# Nanobody substitutions against a putative pterin-4-alpha-carbinolamine dehydratase

The target is a putative pterin-4-alpha-carbinolamine dehydratase.

Target sequence: MKDNQLVHLQQGNCKPCEGGVAPLKRNEFQPYLDAISGWNAVDEKKIEKDFKFKNFKEALAFVDKVGEIAEKEGHHPDMYLHGWNKVKLTLSTHAIGGLSINDFILAAKVDQQSTITTLT

Starting nanobody sequence: EVQLVESGGGLVQPGGSLTLSCAASGFTFRAYVMAWYRQAPGKKRELVAGIISLGTTKYMDSVKGRFTISRDNAKNSVYLQMNSLRAEDTAVYYCAAIRASNPDLKYWGQGTLVTVSS

In silico complex, binder last:
Amino acid sequence: MKDNQLVHLQQGNCKPCEGGVAPLKRNEFQPYLDAISGWNAVDEKKIEKDFKFKNFKEALAFVDKVGEIAEKEGHHPDMYLHGWNKVKLTLSTHAIGGLSINDFILAAKVDQQSTITTLT
Amino acid sequence: EVQLVESGGGLVQPGGSLTLSCAASGFTFRAYVMAWYRQAPGKKRELVAGIISLGTTKYMDSVKGRFTISRDNAKNSVYLQMNSLRAEDTAVYYCAAIRASNPDLKYWGQGTLVTVSS
């Protein structure tokens, strides 16, 4: 069940959200949050995850790859590269003031990228 | 009852080619990063190549340009095309499955031996 939900998100395509559409409530987004690992909901309005890399070059390469995914999907995280090897990603849907399925679609794709980047 | 079954290993001359296959069952294949590792005698197991379900790949430097990892999500299979083989490529090759965002959880196959020798 968790893996099937994860695949659904990984295969999803982000779609523009129009203003006036209500953000997902906790009971609506919790199944998506449960399907991805290590993401935390903040104020039920955004999700965040901390990533750590071997060095600055690897962290920068990850940021570049996340940028490619975000451009393709038309949905963009806040990216905070800090501490030379750390990246904090924050996802929300600004047009609706909270979370949409787009945030979880992007998080799932980022997690695959994070895993392959750090694979040893 | 996760299973990863490697095949395609054997004896090959330097400069030769070999295709390894890994058939996967017992888990949701598309949710996993798939990888090939190898272990030569007296050495630690090391990553050879990895591939995510979206198709992005990673290779160790010594095999770049010679090896190609691919996956067929419909057949729950991952492949390693090995070209321009060298003696230092001799090893037991293992298929691995890694759940995204949880890289410490790896499932392993039993391995297939590749010997590169004149």
């Amino acid at each position: 069940m968790k893996d099937n939900q994860l695949v659904h998100l990984q295969q999803g395509n982000c779609k523009p959200c129009e203003g006036g559409v209500a953000p997902l409530k906790r009971n609506e987004f919790q199944p998506y949050l449960d399907a991805i690992s290590g993401w935390n909901a903040v104020d039920e309005k955004k999700i965040e995850k901390d990533f750590k890399f071997k060095n600055f070059k690897e962290a920068l390469a990850f940021v570049d790859k996340v940028g490619e995914i975000a451009e393709k999907e038309g949905h963009h995280p806040d990216m905070y590269l800090h501490g030379w090897n750390k990246v904090k990603l924050t996802l929300s849907t600004h047009a609706i003031g909270g979370l949409s399925i787009n945030d979880f679609i992007l998080a799932a794709k980022v997690d695959q990228q994070s895993t392959i980047t750090t694979l040893t | 009852e996760v299973q990863l079954v490697e095949s395609g290993g054997g004896l090959v001359q330097p400069g030769g080619s070999l295709t390894l296959s890994c058939a996967a069952s017992g888990f949701t294949f598309r949710a996993y990063v798939m990888a090939w590792y190898r272990q030569a005698p007296g050495k630690k197991r090391e990553l050879v190549a990895g591939i995510i379900s979206l198709g992005t790949t990673k290779y160790m430097d010594s095999v770049k340009g010679r090896f190609t990892i691919s996956r067929d999500n419909a057949k729950n299979s991952v492949y390693l095309q090995m070209n321009s083989l060298r003696a230092e490529d001799t090893a037991v090759y293992y298929c691995a499955a890694i759940r995204a965002s949880n890289p410490d959880l790896k499932y392993w196959g039993q391995g297939t031996l590749v010997t590169v020798s004149s």

All structures and outcomes here are computed from predicted binding interfaces, not measured.

## I52F and N102T

In the binder's CDR2, I52 rests against the target's helical residues Q112 and I116, while N102 in CDR3 has no steady partner. With phenylalanine and threonine in their places, the design scores far below the start, which remains the running best.

F52 keeps the same neighbours and T102 grazes target S37, but binder S53 loses its backbone hydrogen bond to Q112. The ring may be too bulky, although neither substitution is tested alone.

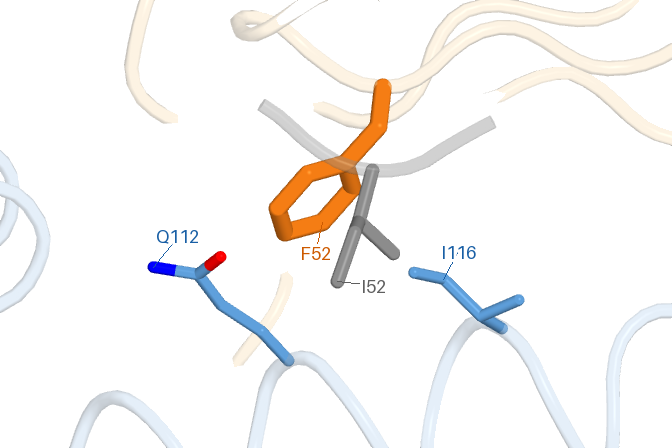
I52F, with the old side chain in gray, the new one in orange and target Q112 and I116 in blue. Each close-up shows one of several predicted models, with close polar atoms joined by dashes; the text follows the consensus of the predictions, so the two can differ.

## A31Y

Tyrosine replaces the binder's A31, a CDR1 residue touching target D3. Predicted binding is weaker.

Y31 meets target L6 instead. Binder R30 gains a backbone hydrogen bond to target Q112, but S53 and S101 lose hydrogen bonds to target Q112 and D111, respectively. Accommodating the ring probably shifts the neighbouring loops.

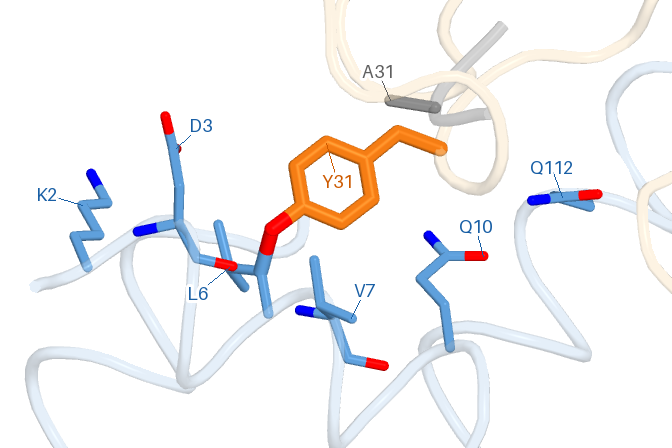
A31Y near target D3, L6 and Q112.

## S101T

Binder S101 in CDR3 contacts target S37 and D111 and hydrogen-bonds to K49, D111 and, through its backbone, T115. Threonine here scores about level with the start.

T101 gives up most of these partners, keeping S37 and adding a backbone hydrogen bond to it. This suggests that serine's polar network brings little net benefit.

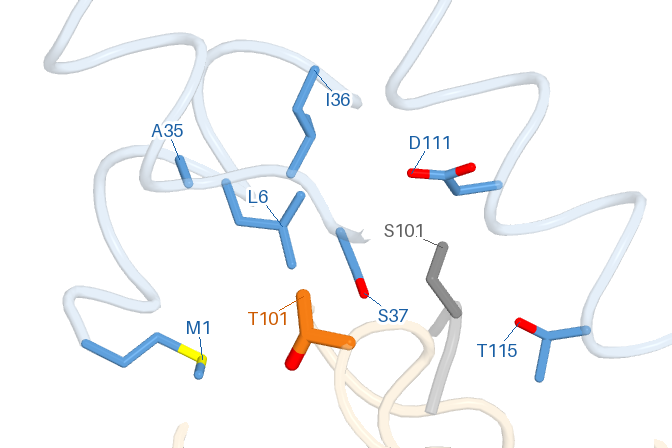
S101T among target S37, D111 and T115.

## K58L and S101N

Binder K58 in CDR2 lies against target I116 and hydrogen-bonds to the backbone of I116, T117 and L119. It becomes leucine, while S101, beside target K49 and D111, becomes asparagine. The pair is expected to hurt.

L58 keeps only the I116 packing, and binder Y37 loses target T120. N101 still bonds to D111. The likelier cost is the missing lysine amine, which can donate hydrogen bonds to backbone carbonyls as leucine's side chain cannot.

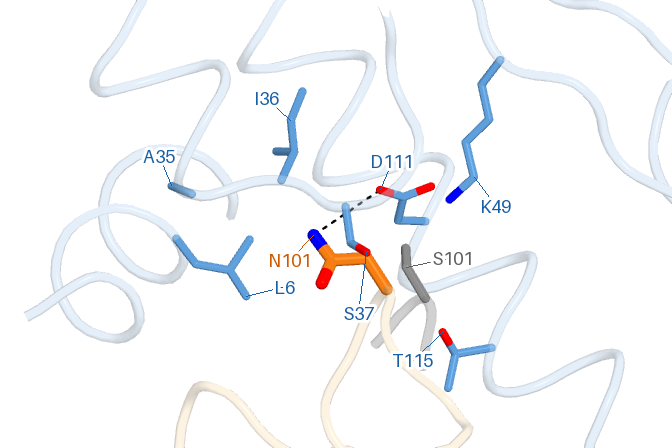
S101N with target S37, K49, D111 and T115.

## I52L

The binder's I52, against target Q112 and I116, becomes its isomer leucine. Predicted binding is essentially unchanged, and the start is retained.

L52 keeps those contacts, so a similarly sized aliphatic group seems sufficient. Binder S53 again loses its backbone bond to Q112, making that loss alone an unlikely explanation for the large drop with I52F and N102T.

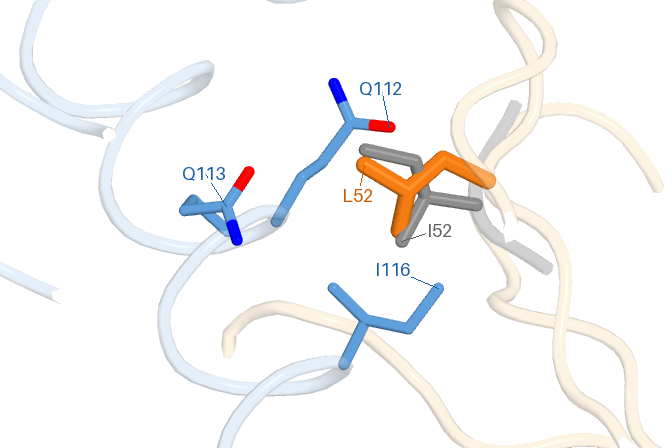
I52L beside target Q112, Q113 and I116.

## S101N

Asparagine alone now replaces binder S101, the partner of target S37, K49, D111 and T115. The design scores on a par with the start.

N101 loses the K49 bond but keeps the other contacts, its amide apparently standing in for the hydroxyl. This points to K58L as the costly half of the earlier pair.

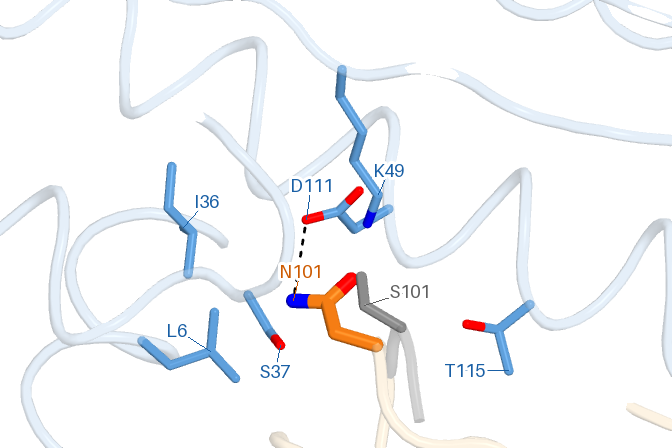
S101N surrounded by target S37, K49, D111 and T115.

## T28H and T57M

Binder T28 in CDR1 touches target D3, and T57 in CDR2 only brushes I116. Changing them to histidine and methionine makes no clear difference.

H28 reaches target N4 as well as D3, while M57 stays peripheral. Binder L47 gains target T120 and S101 loses S37, so small gains and losses may cancel.

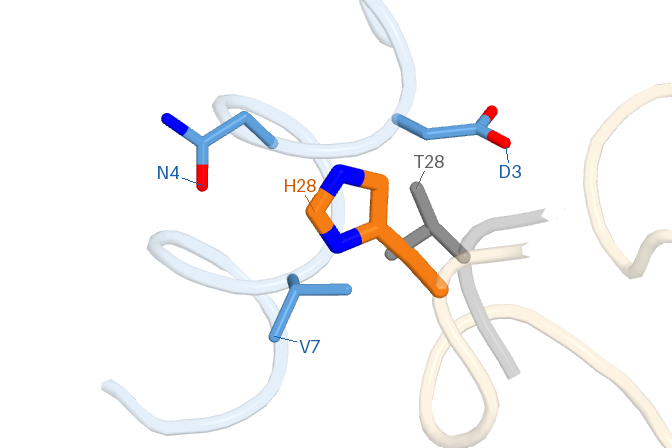
T28H near target D3, N4 and V7.

## R30G and I51L

Glycine replaces binder R30, which leans on target V7 from CDR1, and leucine replaces I51, a CDR2 residue that scarcely reaches I116. The design scores above the start and becomes the running best.

G30 only skims target V7 and Q10, and L51 remains marginal. Binder L54 gains packing against target Q112, and T56 a hydrogen bond to Q113. Removing the long arginine may let the loops settle differently, though the substitutions are not separated.

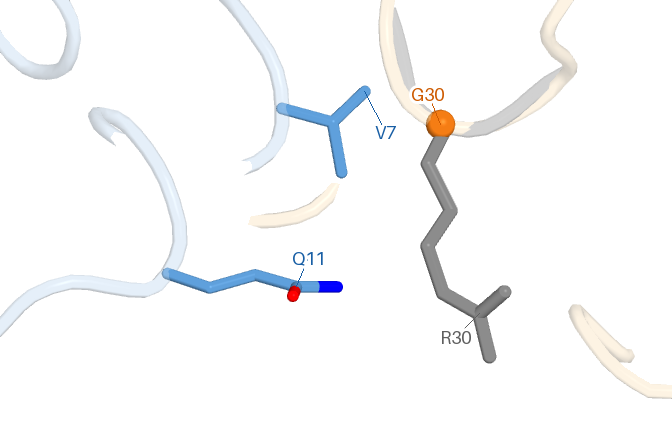
R30G beside target V7 and Q11.

## L54Y and K58T

Binder L54 in CDR2 contacts target K109 and Q112, while K58 bonds to the backbone of target T117 and L119. With tyrosine and threonine there, predicted binding is weaker than for the running best.

Y54 retains only K109, and T58 only its packing with target I116. Binder T56 loses its bond to target Q113, and Y37 again loses T120. The resemblance to K58L suggests that lysine secures the target's chain end, although Y54 may share the blame.

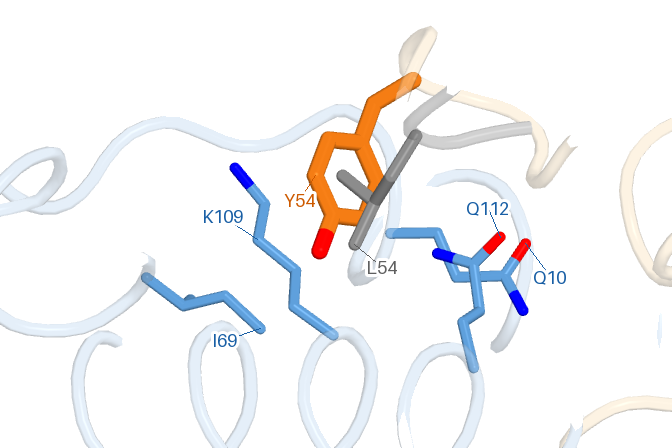
L54Y with target Q10, I69, K109 and Q112.

## L51I and L54D

Binder L51, at the fringe of target I116, returns to isoleucine, and aspartate replaces L54 beside target K109 and Q112. Predicted binding is stronger. The new running best differs from the start by R30G and L54D.

D54 has no persistent partner, while binder T28 gains a hydrogen bond to target N4 and S101 reaches L6. A negative charge near K109 could be favourable, but the contacts do not establish this or distinguish the two substitutions.

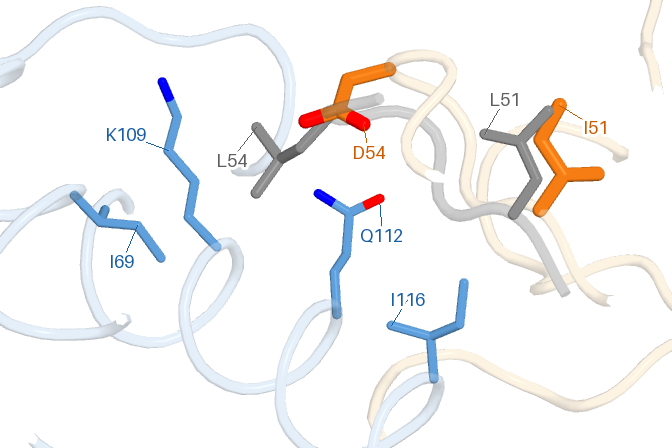
L54D and L51I with target K109, Q112 and I116.

## Y32N and I51W

Binder Y32 in CDR1 and I51 make only glancing contact with target D3 and I116, respectively. Substituting asparagine and tryptophan puts the design far below the running best.

N32 has no stable target contact and W51 stays marginal. Binder R99 loses a hydrogen bond to the backbone of target A35, and S101 loses target L6 and I36. Position 51 usually faces the nanobody core, so the damage may arise indirectly, through distorted loop support.

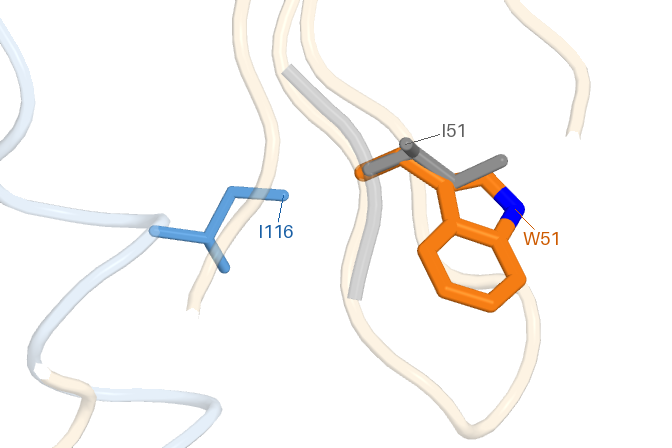
I51W near target I116.

## G30V and S101Y

Valine replaces binder G30, close to target V7 and Q10. Tyrosine replaces S101, now nestled among target L6, I36, S37 and D111. Together they are expected to hurt greatly.

V30 contacts V7 and bonds through its backbone to target Q112. Y101 lies against target K49 and D111, while binder T28, A31 and R99 all lose interactions. The ring plausibly fails to fit serine's space and displaces the binder, though valine may contribute.

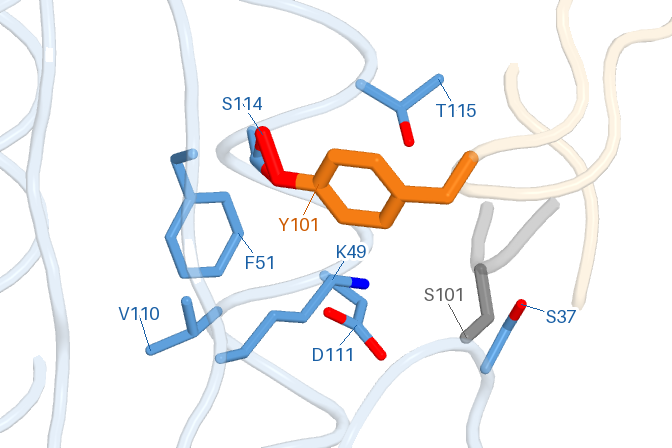
S101Y near target K49, D111 and T115, with the old binder overlaid on the new pose.

## Y32H and I51F

Histidine and phenylalanine replace binder Y32 and I51, which lightly touch target D3 and I116. This design scores below the running best.

Both new rings remain peripheral. Despite added contacts around target I116 and T120, binder R99 and S101 lose their bonds to the backbone of target A35 and S37. Altered packing within the binder may again disturb CDR3.

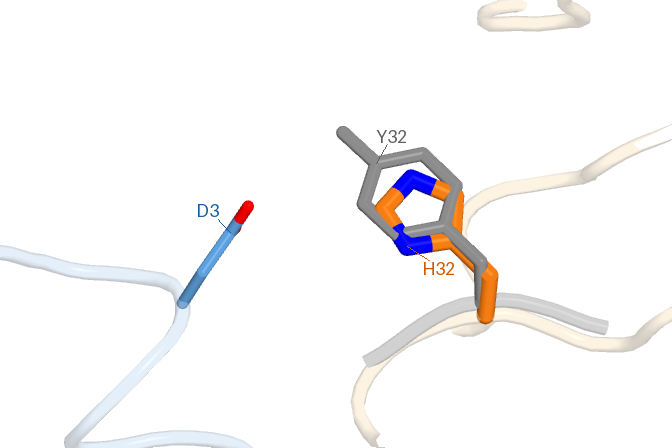
Y32H beside target D3.

## T28K and I98L

Binder T28, touching target D3 and bonded to N4, becomes lysine. I98, which meets target L119 from CDR3, becomes leucine. Predicted binding weakens.

Both keep their partners, and K28 adds target V7. Yet binder R99 and S101 again lose their bonds to target A35 and S37. Leucine's different branching might shift CDR3, but an effect of lysine cannot be excluded.

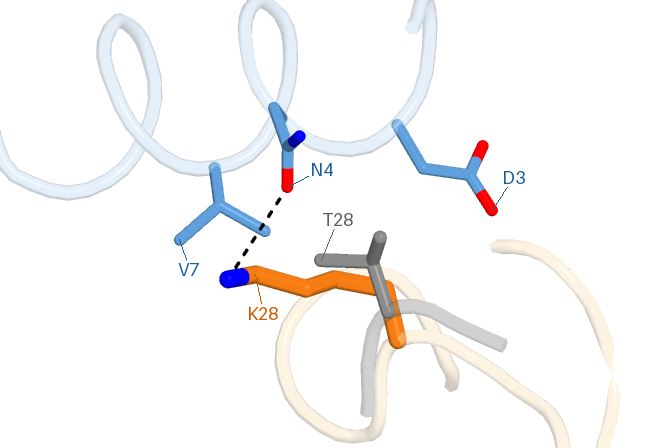
T28K with target D3, N4 and V7.

## R99S

The binder's R99 in CDR3 forms a salt bridge with target D3 and a hydrogen bond to the A35 backbone. Shortening it to serine is expected to hurt.

S99 loses both interactions and merely grazes target T115, and binder T28 and S101 also lose contacts. Arginine's reach and positive charge probably suit this acidic spot in a way a short hydroxyl cannot match.

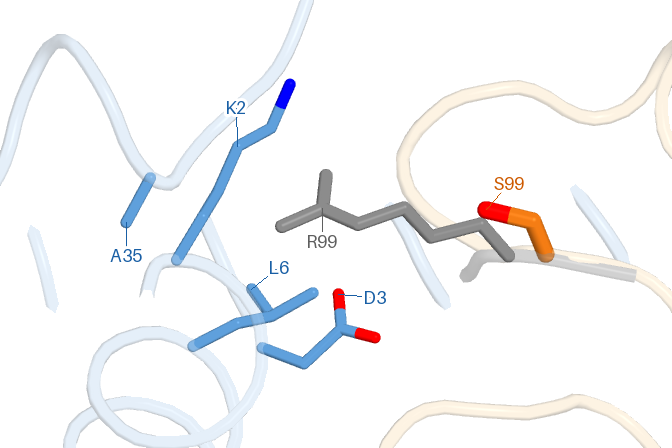
R99S near target K2, D3, L6 and A35.

## S101G

Glycine removes the side chain of binder S101, which contacts target L6, I36, S37 and D111. The design scores above the running best and takes its place.

G101 makes backbone hydrogen bonds to target K49 and T115. Binder A100 loses its backbone bond to T115, but I98 now lies against that residue and R99 bonds to S37. Glycine's small size and flexibility likely let the whole loop fit better.

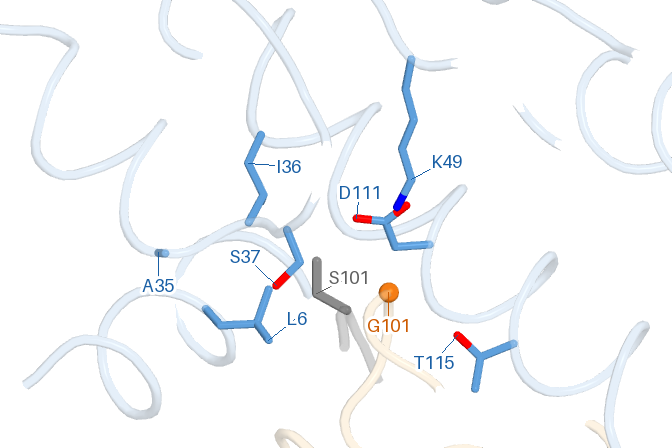
S101G among target S37, K49, D111 and T115.

## T28V and N102F

Valine replaces binder T28, next to target D3 and N4, and phenylalanine replaces N102, which skirts target S37 and T115. Predicted binding stays about the same, and neither is carried forward.

V28 keeps D3 but lacks a hydroxyl to bond to N4. F102 rests against target M1 and S37, while binder R99 loses its S37 bond. Added packing may offset the lost hydrogen bonds.

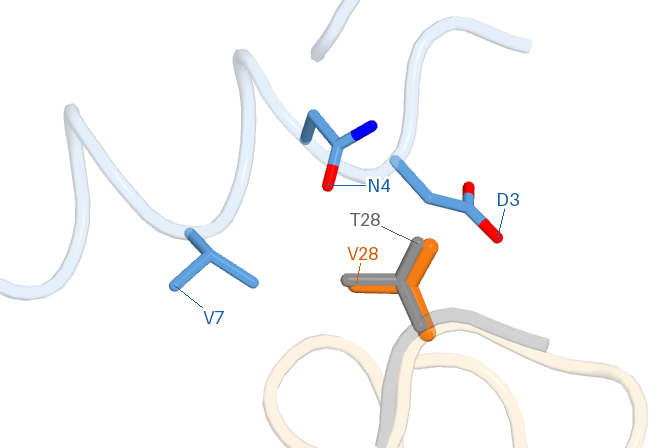
T28V beside target D3, N4 and V7.

## G30K and G101S

Binder G30, loosely adjoining target V7, Q10 and Q112, becomes lysine. G101, bonded to target K49 and T115, reverts to serine. The result scores below the running best.

K30 touches V7, and S101 resumes its earlier contacts, while binder I98 and R99 give up their recent gains. Undoing S101G could explain the decline, leaving lysine's own effect uncertain.

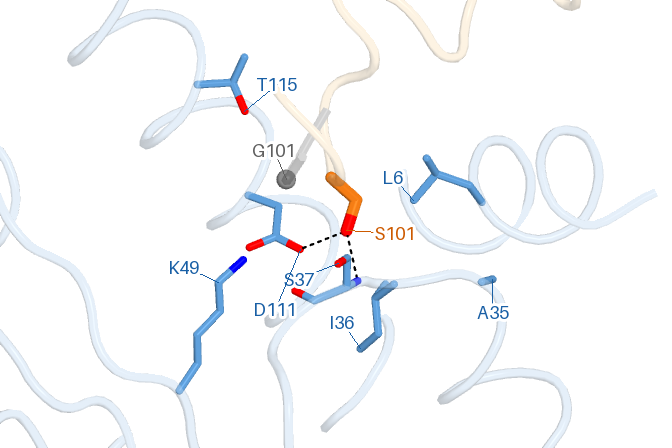
G101S with target L6, I36, S37 and D111.

## G101L

Leucine replaces binder G101, whose backbone bonds to target K49 and T115. Predicted binding is far weaker.

Those bonds disappear, and L101 lies against target T115, T118 and L119. Binder V33, I98 and R99 lose contacts. Leucine seems too large for the original site, forcing a rearrangement that its hydrophobic packing does not repay.

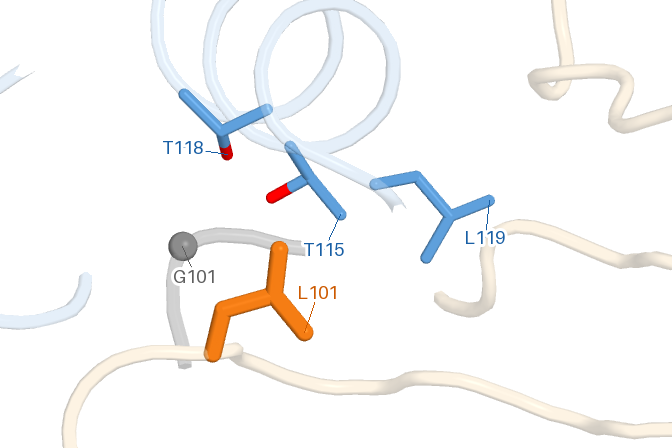
G101L near target T115, T118 and L119, with the old binder overlaid on the new pose.

## R30G, L54D and S101G together

The best design of the series carries these three substitutions. It scores far above the start, and its interface is predicted with confidence.

Final sequence: EVQLVESGGGLVQPGGSLTLSCAASGFTFGAYVMAWYRQAPGKKRELVAGIISDGTTKYMDSVKGRFTISRDNAKNSVYLQMNSLRAEDTAVYYCAAIRAGNPDLKYWGQGTLVTVSS

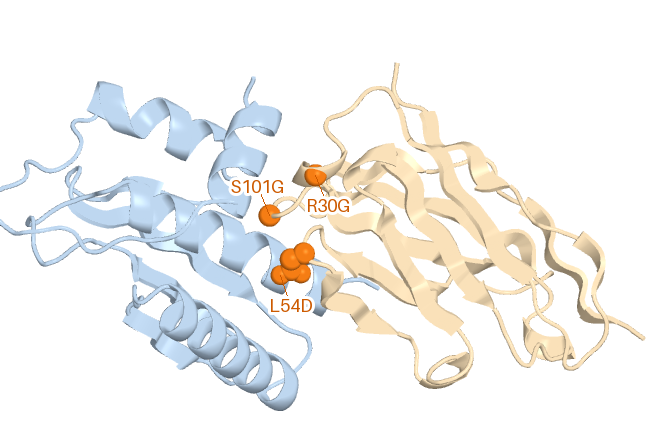
The whole final complex, with the target pale blue, the binder pale orange and side chains that differ from the start as orange spheres.

## What this target wants from a binder

The predictions favor modest hydrophobic side chains along the target's C-terminal helix and tail. Binder V33, L47, I52, I98 and A100 cover target Q112, T115, I116 and L119, with framework Y37 against T120. Leucine serves about as well as isoleucine at binder position 52.

Long, positive side chains appear to provide the polar anchors: binder K58 for the backbone of target T117 and L119, and R99 for target D3, A35 and S37. Every design replacing either scores lower. Binder S53 and T28 add hydrogen bonds to target Q112 and N4, although position 28 seems more tolerant than those anchors.

At binder position 101, the predictions favor glycine. Serine, threonine and asparagine score alike, whereas leucine, and tyrosine paired with G30V, are expected to hurt greatly. Alanine is preferred to tyrosine at 31. G30 and D54 belong to the favored combination, though neither is tested alone.

The predictions also argue against aromatic rings at binder positions 51 and 52, on the evidence of paired substitutions only. Overall, they favor keeping the charged anchors and leaving the loops room to fit over adding bulk for extra contact.